The target is a RusA family crossover junction endodeoxyribonuclease from Mesotoga.

Target sequence: MRLILPVPPSVNHMYVGPKRVMDKVAREWYSNAGWRTKMWTRQAEWEKTTDTWLYADMWFFMPDKRKRDSHNTLKILLDVMEGFVYENDFYVMPRIQEVAYDKENPRVEIEFSEA

Starting minibinder: MELSEDEKEFIRYFMQIAKERLKKLWKKNKELAKEILKKYNPSNELIRKYSEKFYEELEKELEEEEQ

Co-folded model of the target and the binder:
């Protein structure tokens, strides 16, 4: 069963103004994605891992062809899932499976499996 | 059909993060690190071909650094 998250916000929402804090768009994304992750762990009967190496297979369905920063995108995804799927993202091996475009339903699909 | 340069750049950064983690794992459990490298088989054919060269070079690099 895949975890489905909205596409993370761009970097211009993550570090806004002189204080370099997230704006409302980024905060709402985190809240929504966190809730989706928690619900998924219940539906999948997933037990949070502590020191087990996990594959995180990811399918990206982008809303447009605008350039995106993959480092920030991956960091944001791993941060939001930490504490629900795993205790420490150090043990997570991300594996990109797809980059595609879906204007009607932009999303990231993630599938976890033990290495 | 080929990946665009923007798609290649996006994928490359993903692989760079994975590379950093594989380097750390290789030091602790080389056999598991090799298994992870072998099991990465993306469903998208263009991504698979692009990534194969990257991970072949990575494995070679890791073997050389053991010296």
């Amino acid at each position: 069963m895949r975890l489905i998250l909205p596409v993370p916000p761009s970097v211009n929402h993550m570090y806004v103004g002189p204080k370099r804090v997230m704006d409302k768009v980024a905060r709402e994304w985190y809240s929504n994605a966190g809730w989706r992750t928690k619900m998924w762990t219940r539906q999948a009967e997933w037990e949070k891992t502590t020191d087990t190496w996990l594959y995180a297979d990811m399918w990206f369905f982008m809303p447009d062809k605008r350039k995106r920063d993959s480092h920030n995108t991956l960091k944001i995804l791993l941060d939001v899932m930490e504490g629900f799927v795993y205790e420490n993202d150090f043990y997570v091996m991300p594996r990109i499976q797809e980059v595609a475009y879906d204007k009607e339903n932009p999303r990231v699909e993630i599938e976890f499996s033990e290495a | 059909m080929e990946l665009s340069e923007d798609e290649k750049e996006f994928i490359r950064y993903f692989m760079q993060i994975a590379k950093e983690r594989l380097k750390k794992l290789w030091k602790k459990n080389k056999e598991l690190a090799k298994e992870i490298l072998k099991k990465y088989n993306p469903s998208n054919e263009l991504i698979r071909k692009y990534s194969e060269k990257f991970y072949e070079e990575l494995e070679k690099e890791l073997e050389e650094e053991e010296q």

All structures and changes in binding described here were computed, and none was measured.

## Round 1: F10Q

The binder's F10, in helix 1, packed against target F60, S70, T73, I96 and V99. Replacing it with glutamine gave a poorer predicted binder. Q10 reached only S70 and I96 on the target, suggesting that a slender polar side chain could not cover this largely hydrophobic patch.

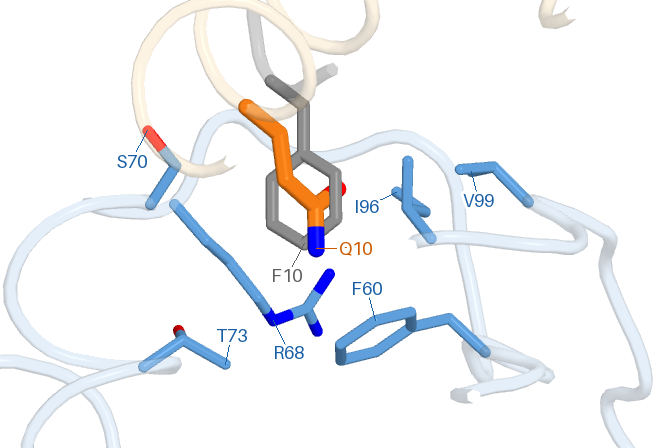
F10Q near target F60, S70, I96 and V99, with the old side chain gray, the new one orange and target residues blue. In every panel, a dashed line is a polar contact in that particular model; the text counts only contacts that most of the models share.

## Round 2: E9D, F10I, I36W, Y40A

Besides F10, this round changed E9, which grazed target S70; I36 in helix 2, which lay against target Y55, M93 and A115; and loop residue Y40, which packed on target R95 and hydrogen-bonded to the I96 backbone. Predicted affinity decreased.

D9 had no steady contact, I10 kept only target V99, W36 lost target A115, and A40 hardly reached the target. Losing both aromatic rings was a plausible cause, though no substitution was isolated.

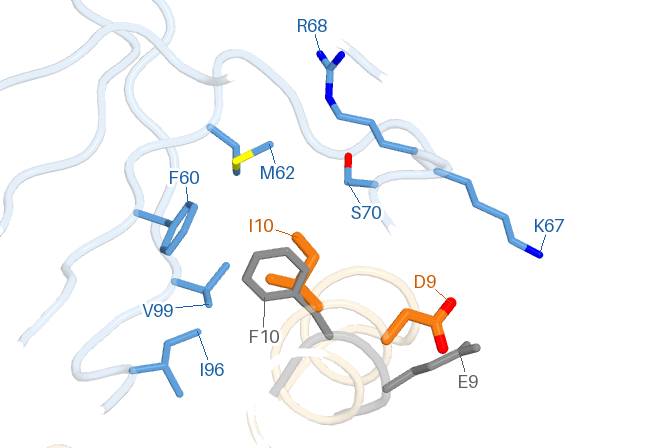
F10I and E9D beside target F60, S70, I96 and V99.

## Round 3: F14L

F14, a helical turn beyond F10, rested on target M58, F60, L74, P94 and I96. With leucine there, computed binding went down. L14 retained target F60, L74 and I96 but missed M58 and P94. Hydrophobicity alone was apparently insufficient, and the ring's breadth probably helped span the site.

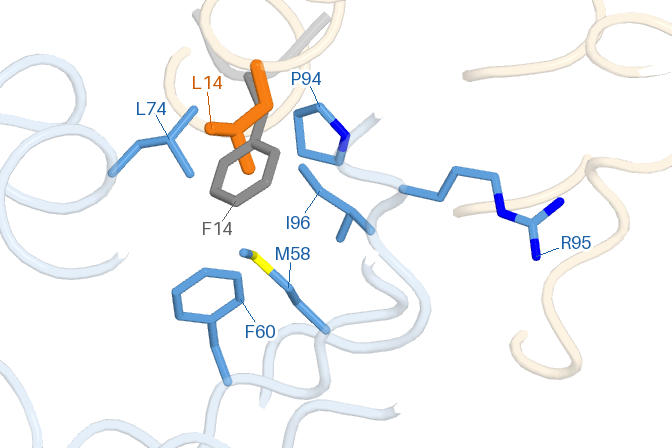
F14L among target M58, F60, L74, P94 and I96.

## Round 4: E35K

This substitution reversed the charge of E35, a helix 2 residue that only brushed target Y55. The predicted effect was negative. K35 remained just as peripheral, so its contacts did not explain the result.

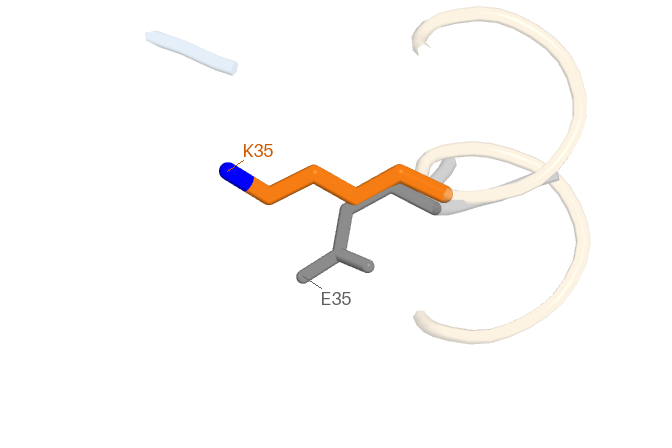
E35K, with no target residue close enough to be drawn.

## Round 5: R21N, L22F, L32F, Y40I

R21 in helix 1 formed a salt bridge with target D89, hydrogen-bonded to the D89 and V92 backbones, and packed on M93. L22 also touched target M93, L32 sat on target W53 and A115, and Y40 held target R95 and I96. The modelled interface deteriorated.

Both new phenylalanines kept the leucines' partners. The short, neutral N21 retained only the bond to target V92, and I40 scarcely met target R95, making those two the likelier causes.

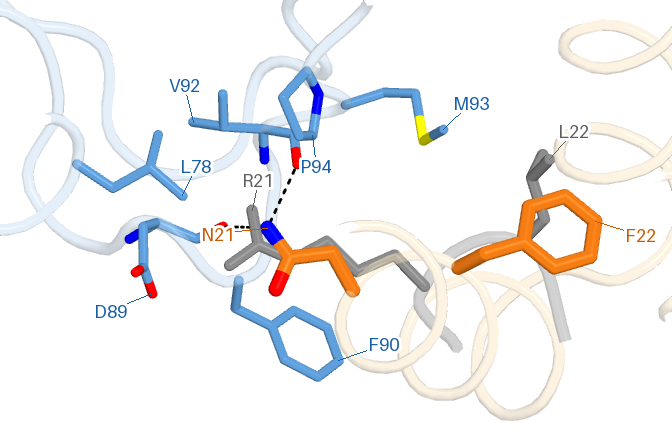
R21N and L22F near target D89, V92 and M93.

## Round 6: Y13Q, L25A, I36M

In helix 1, Y13 skimmed target S70 and H71, and L25 packed on target W53. In helix 2, I36 touched target Y55, M93 and A115. Predicted affinity increased, and this variant became the parent.

Q13 hydrogen-bonded to the target's S70 backbone, and A25 still touched target W53. M36 added W53 to its target partners, while binder F10 gained target M62 and R68. A well-placed amide and a flexible hydrophobic chain may both have helped, but their contributions could not be separated.

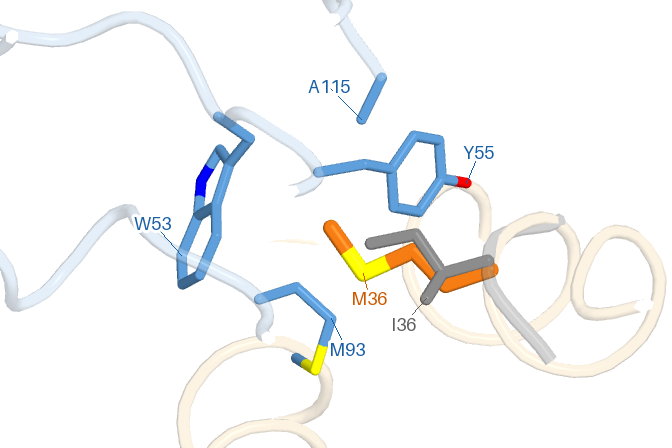
I36M against target W53, Y55, M93 and A115.

## Round 7: F10T

Threonine replaced F10, which now covered target F60, M62, R68, S70, T73, I96 and V99. Computed binding went down sharply. T10 hydrogen-bonded to target S70 and packed on it, but touched nothing else. The polar bond evidently could not make up for the hydrophobic surface left uncovered.

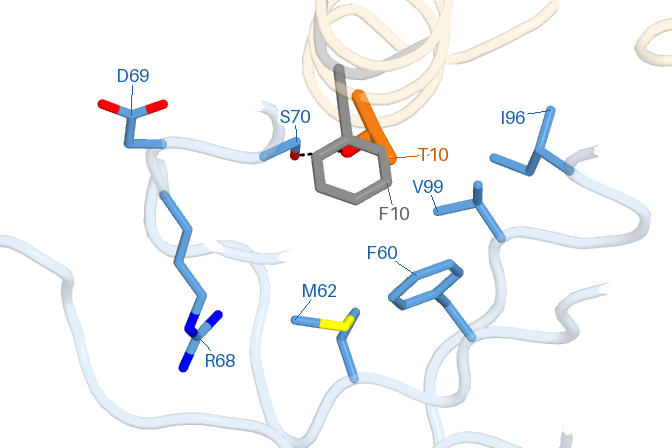
F10T near target F60, M62, S70, I96 and V99.

## Round 8: E7R, I11M, K39Q, S43E

In helix 1, E7 packed on target V99 and Y101, and I11 on target I96 and V99. K39 in helix 2 was marginally in touch with target Y55 and R95, and loop residue S43 made a backbone hydrogen bond to target Q97. The combination was a better predicted binder and was carried forward.

R7 added a hydrogen bond to the target's V99 backbone, M11 kept the same partners, and Q39 bonded to target Y55. E43 largely let go of target Q97, while binder D6 gained a bond to target Y101. The new polar contacts, or removing a negative charge near target E98, might have helped.

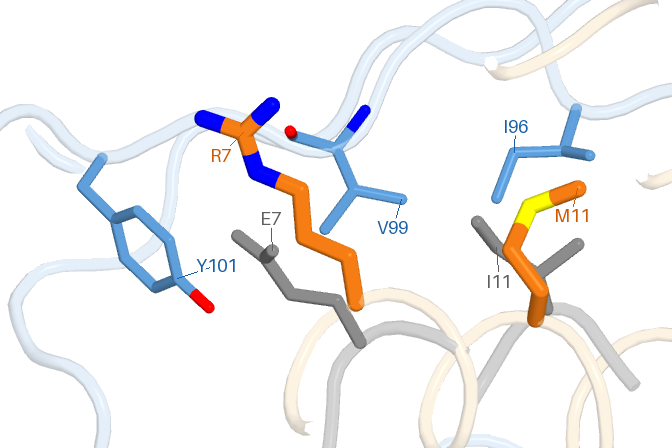
E7R and I11M alongside target I96, V99 and Y101.

## Round 9: I17Y, R21N, N44S

I17 lay against the target helix at H71, L74 and K75. R21 was engaged with target D89, V92 and P94, and loop residue N44 hydrogen-bonded to target E98. The predicted effect was negative.

Y17 extended to target L78, but N21 again lost target D89, and S44 lost the bond to target E98. Those polar losses may have outweighed the extra packing.

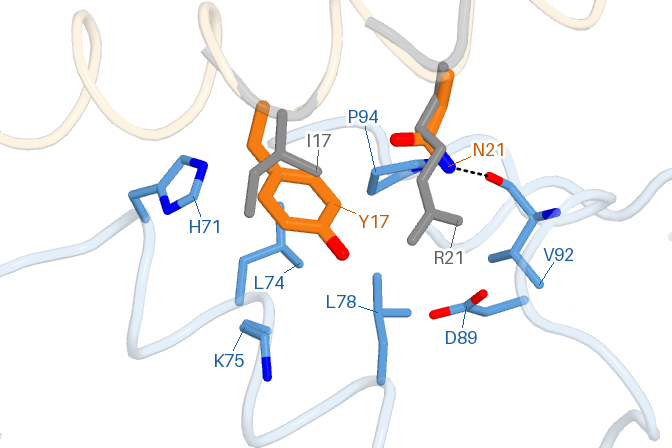
I17Y and R21N near target H71, L74, K75, L78, D89 and V92.

## Round 10: R7I

R7 packed on target V99 and Y101 and hydrogen-bonded to the V99 backbone. With isoleucine, predicted affinity was essentially unchanged, and the parent was kept. I7 preserved the packing without the bond, suggesting that neither that bond nor the positive charge was essential.

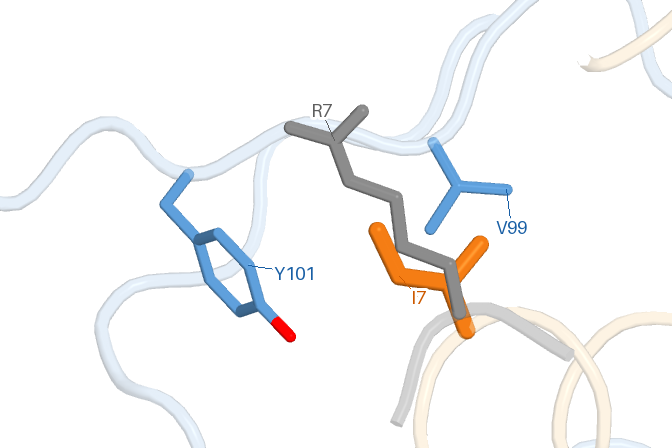
R7I beside target V99 and Y101.

## Round 11: I47N

I47, in helix 3, made only glancing contact with target I96 through V99. Asparagine there made the modelled interface deteriorate markedly.

N47 gained a hydrogen bond to target E98, while binder F10, I17 and R21 lost some packing on the target. These small shifts hardly explained so large an effect. The isoleucine may have supported the binder's own hydrophobic core, a role that suits asparagine poorly.

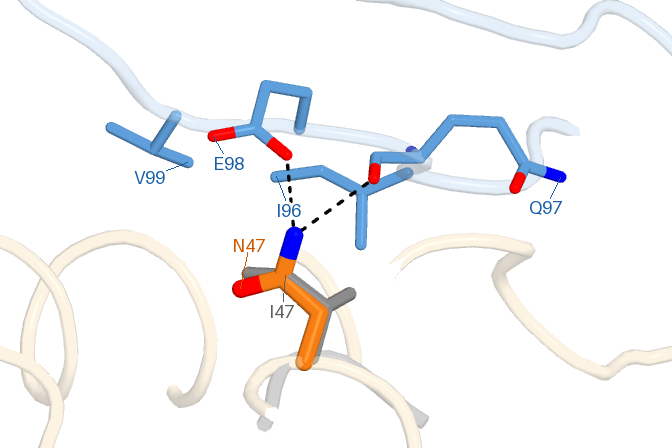
I47N near target I96, Q97, E98 and V99.

## Round 12: F10L, F14M, R21A, L22E

All these positions lay in helix 1. F10 and F14 covered the patch around target F60 and I96, R21 paired with target D89, and L22 touched target M93. The variant was a far poorer predicted binder.

It could not be placed reliably on the target, so its contacts were unknown. Removing both rings and the salt bridge, while putting a charge beside target M93, probably left too little to anchor the helix.

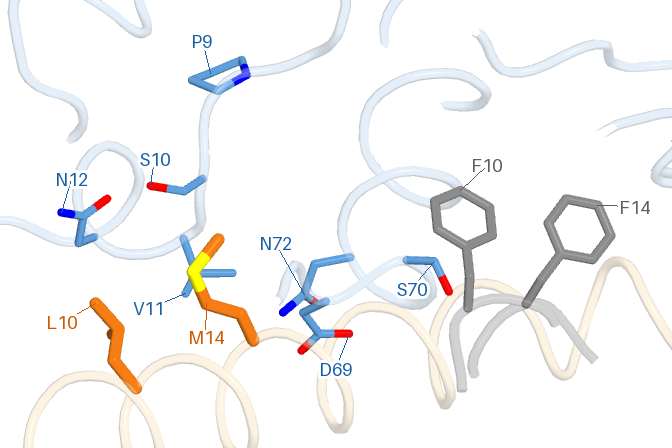
F14M and F10L, with the variant laid onto the parent's pose and target P9, S10, V11, N12, D69, S70 and N72 drawn.

## Round 13: I17M

Methionine replaced I17, which packed on target H71, L74 and K75. The predicted effect was about neutral, so the parent stayed. M17 kept target H71 and L74 but lost K75. This position seemed to tolerate either a branched or an unbranched hydrophobic chain.

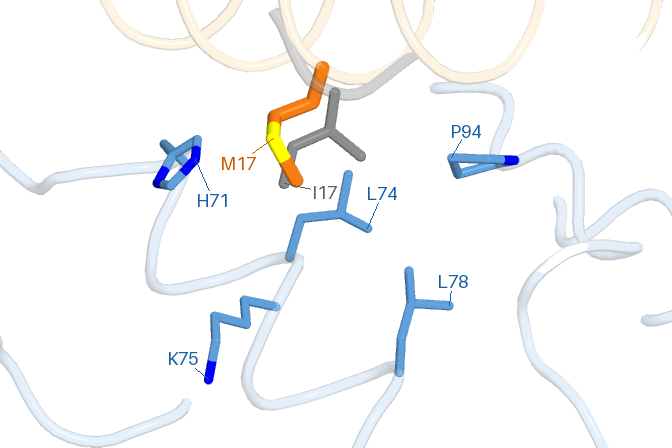
I17M near target H71, L74 and K75.

## Round 14: L32F

L32, in helix 2, touched target W53 and A115. With phenylalanine as the sole change, computed binding went up, and the variant became the new parent.

F32 kept both partners, added target L54, Y55 and M93, and made a backbone hydrogen bond to Y55. Binder K28 and N29 also settled against target W53, although Q39 lost its bond to target Y55. The broad ring probably filled this aromatic patch better. In round 5, the accompanying substitutions or the different parent may have hidden that benefit.

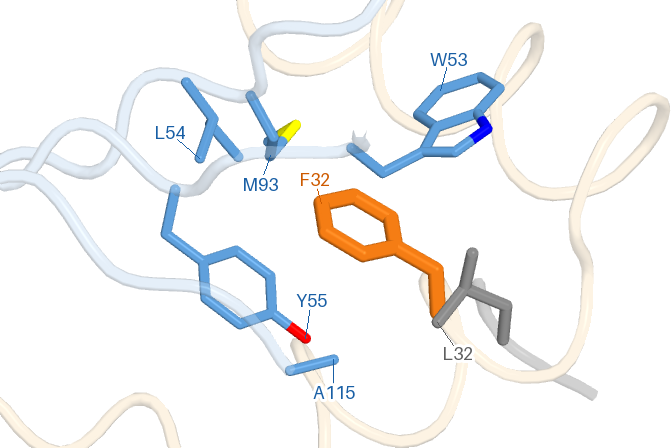
L32F against target W53, L54, Y55, M93 and A115.

## Round 15: F14L, A18Y, R21K, F32L

F14 sat among target F60, L74, P94, R95 and I96, while A18 barely reached target M93 and P94. R21 held the salt bridge to target D89, and F32 covered the target's W53 patch. Predicted affinity decreased substantially.

Y18 packed on target M93 and P94, but L14 lost P94 and R95, and L32 kept only target W53. K21 preserved the bonds to the target backbone without the salt bridge. Both leucines had been inferior to phenylalanine in single comparisons, so they likely contributed.

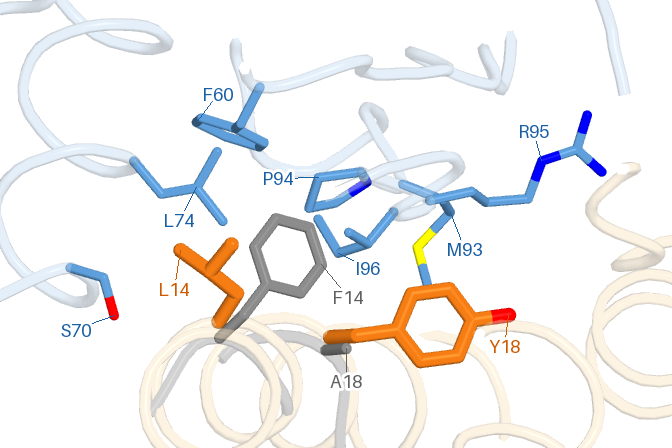
F14L and A18Y near target F60, L74, M93, P94 and I96.

## Round 16: R7H, A25W, F32M, Q39Y

In this parent, R7 contacted target V99 and Y101 and formed a salt bridge with E98. A25 touched target W53, F32 spanned target W53 through Y55 plus M93 and A115, and Q39 grazed target Y55 and R95. The predicted effect was strongly negative.

H7 kept its packing but lost its polar bonds, and Y39 stayed peripheral. W25 spread over target W53, Y55 and Y91 through M93, bonding to the F90 backbone, whereas M32 retained only target W53 and A115. The tryptophan's many contacts did not rescue the design, and its bulk may have crowded the patch.

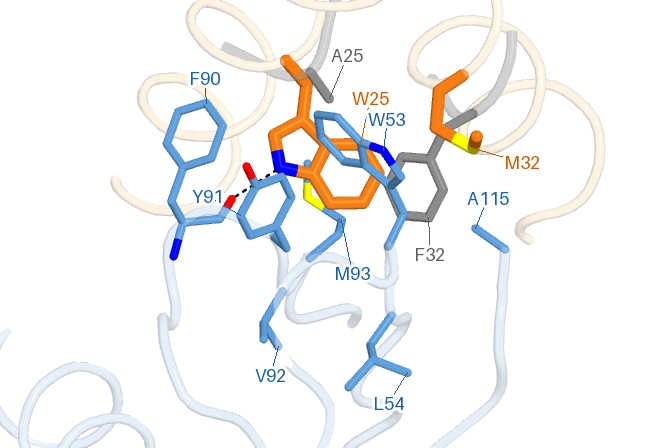
A25W and F32M near target W53, F90, Y91, M93 and A115.

## Round 17: F10L, M15Q, K28G, F32R

F10 and F32 occupied their respective hydrophobic patches. In helix 1, M15 lightly touched target I96, and K28 packed on target W53 and F90. Computed binding went down steeply.

L10 touched target F60, T73 and V99 but lost M62, S70 and I96, and R32 reached only target W53. Neither Q15 nor G28 had a steady contact. Weakening both patches was the likely cause, and glycine may also have loosened the helix.

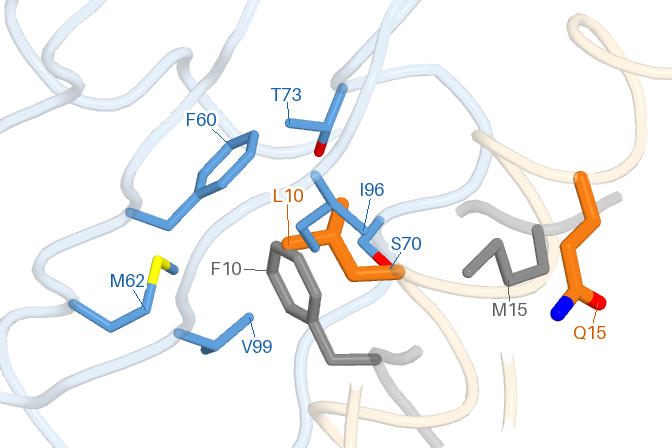
F10L and M15Q near target F60, M62, T73, I96 and V99.

## What the predictions favored

The best design came from round 14 and carried E7R, I11M, Y13Q, L25A, L32F, I36M, K39Q and S43E. It was a far better predicted binder than the start, with a confidently modelled interface.

Final sequence: MELSEDRKEFMRQFMQIAKERLKKAWKKNKEFAKEMLKQYNPENELIRKYSEKFYEELEKELEEEEQ

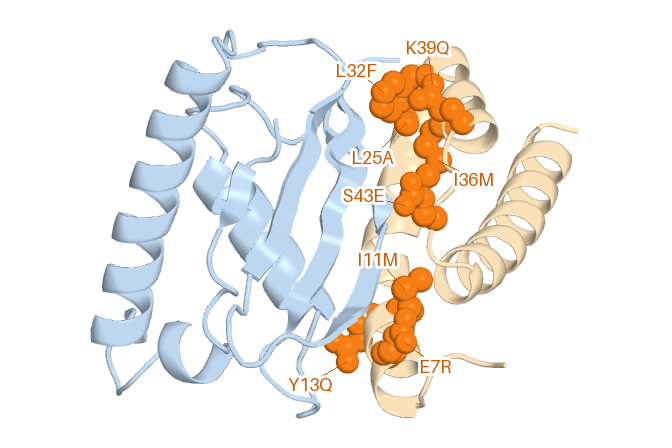
The final complex, with the target pale blue, the binder pale orange and side chains that differ from the start as orange spheres.

The predictions favored phenylalanine at binder positions 10 and 14, covering the surface around target F60, L74, I96 and V99, and at 32, against target W53, Y55 and M93. Single substitutions supported all three, and they also favored isoleucine over asparagine at 47 despite its slight target contact.

Evidence from combined substitutions pointed to arginine at binder position 21 for target D89, tyrosine at 40 for target R95 and I96, and asparagine at 44 for target E98. Q13, A25 and M36 were favored as a group. Binder position 7 accepted arginine or isoleucine, and 17 accepted isoleucine or methionine.

The predictions argued against shrinking the three phenylalanines, trading hydrophobic packing for an isolated hydrogen bond, or placing lysine at 35. Added bulk at binder positions 17, 18 or 25 never made up for accompanying losses at the main anchors.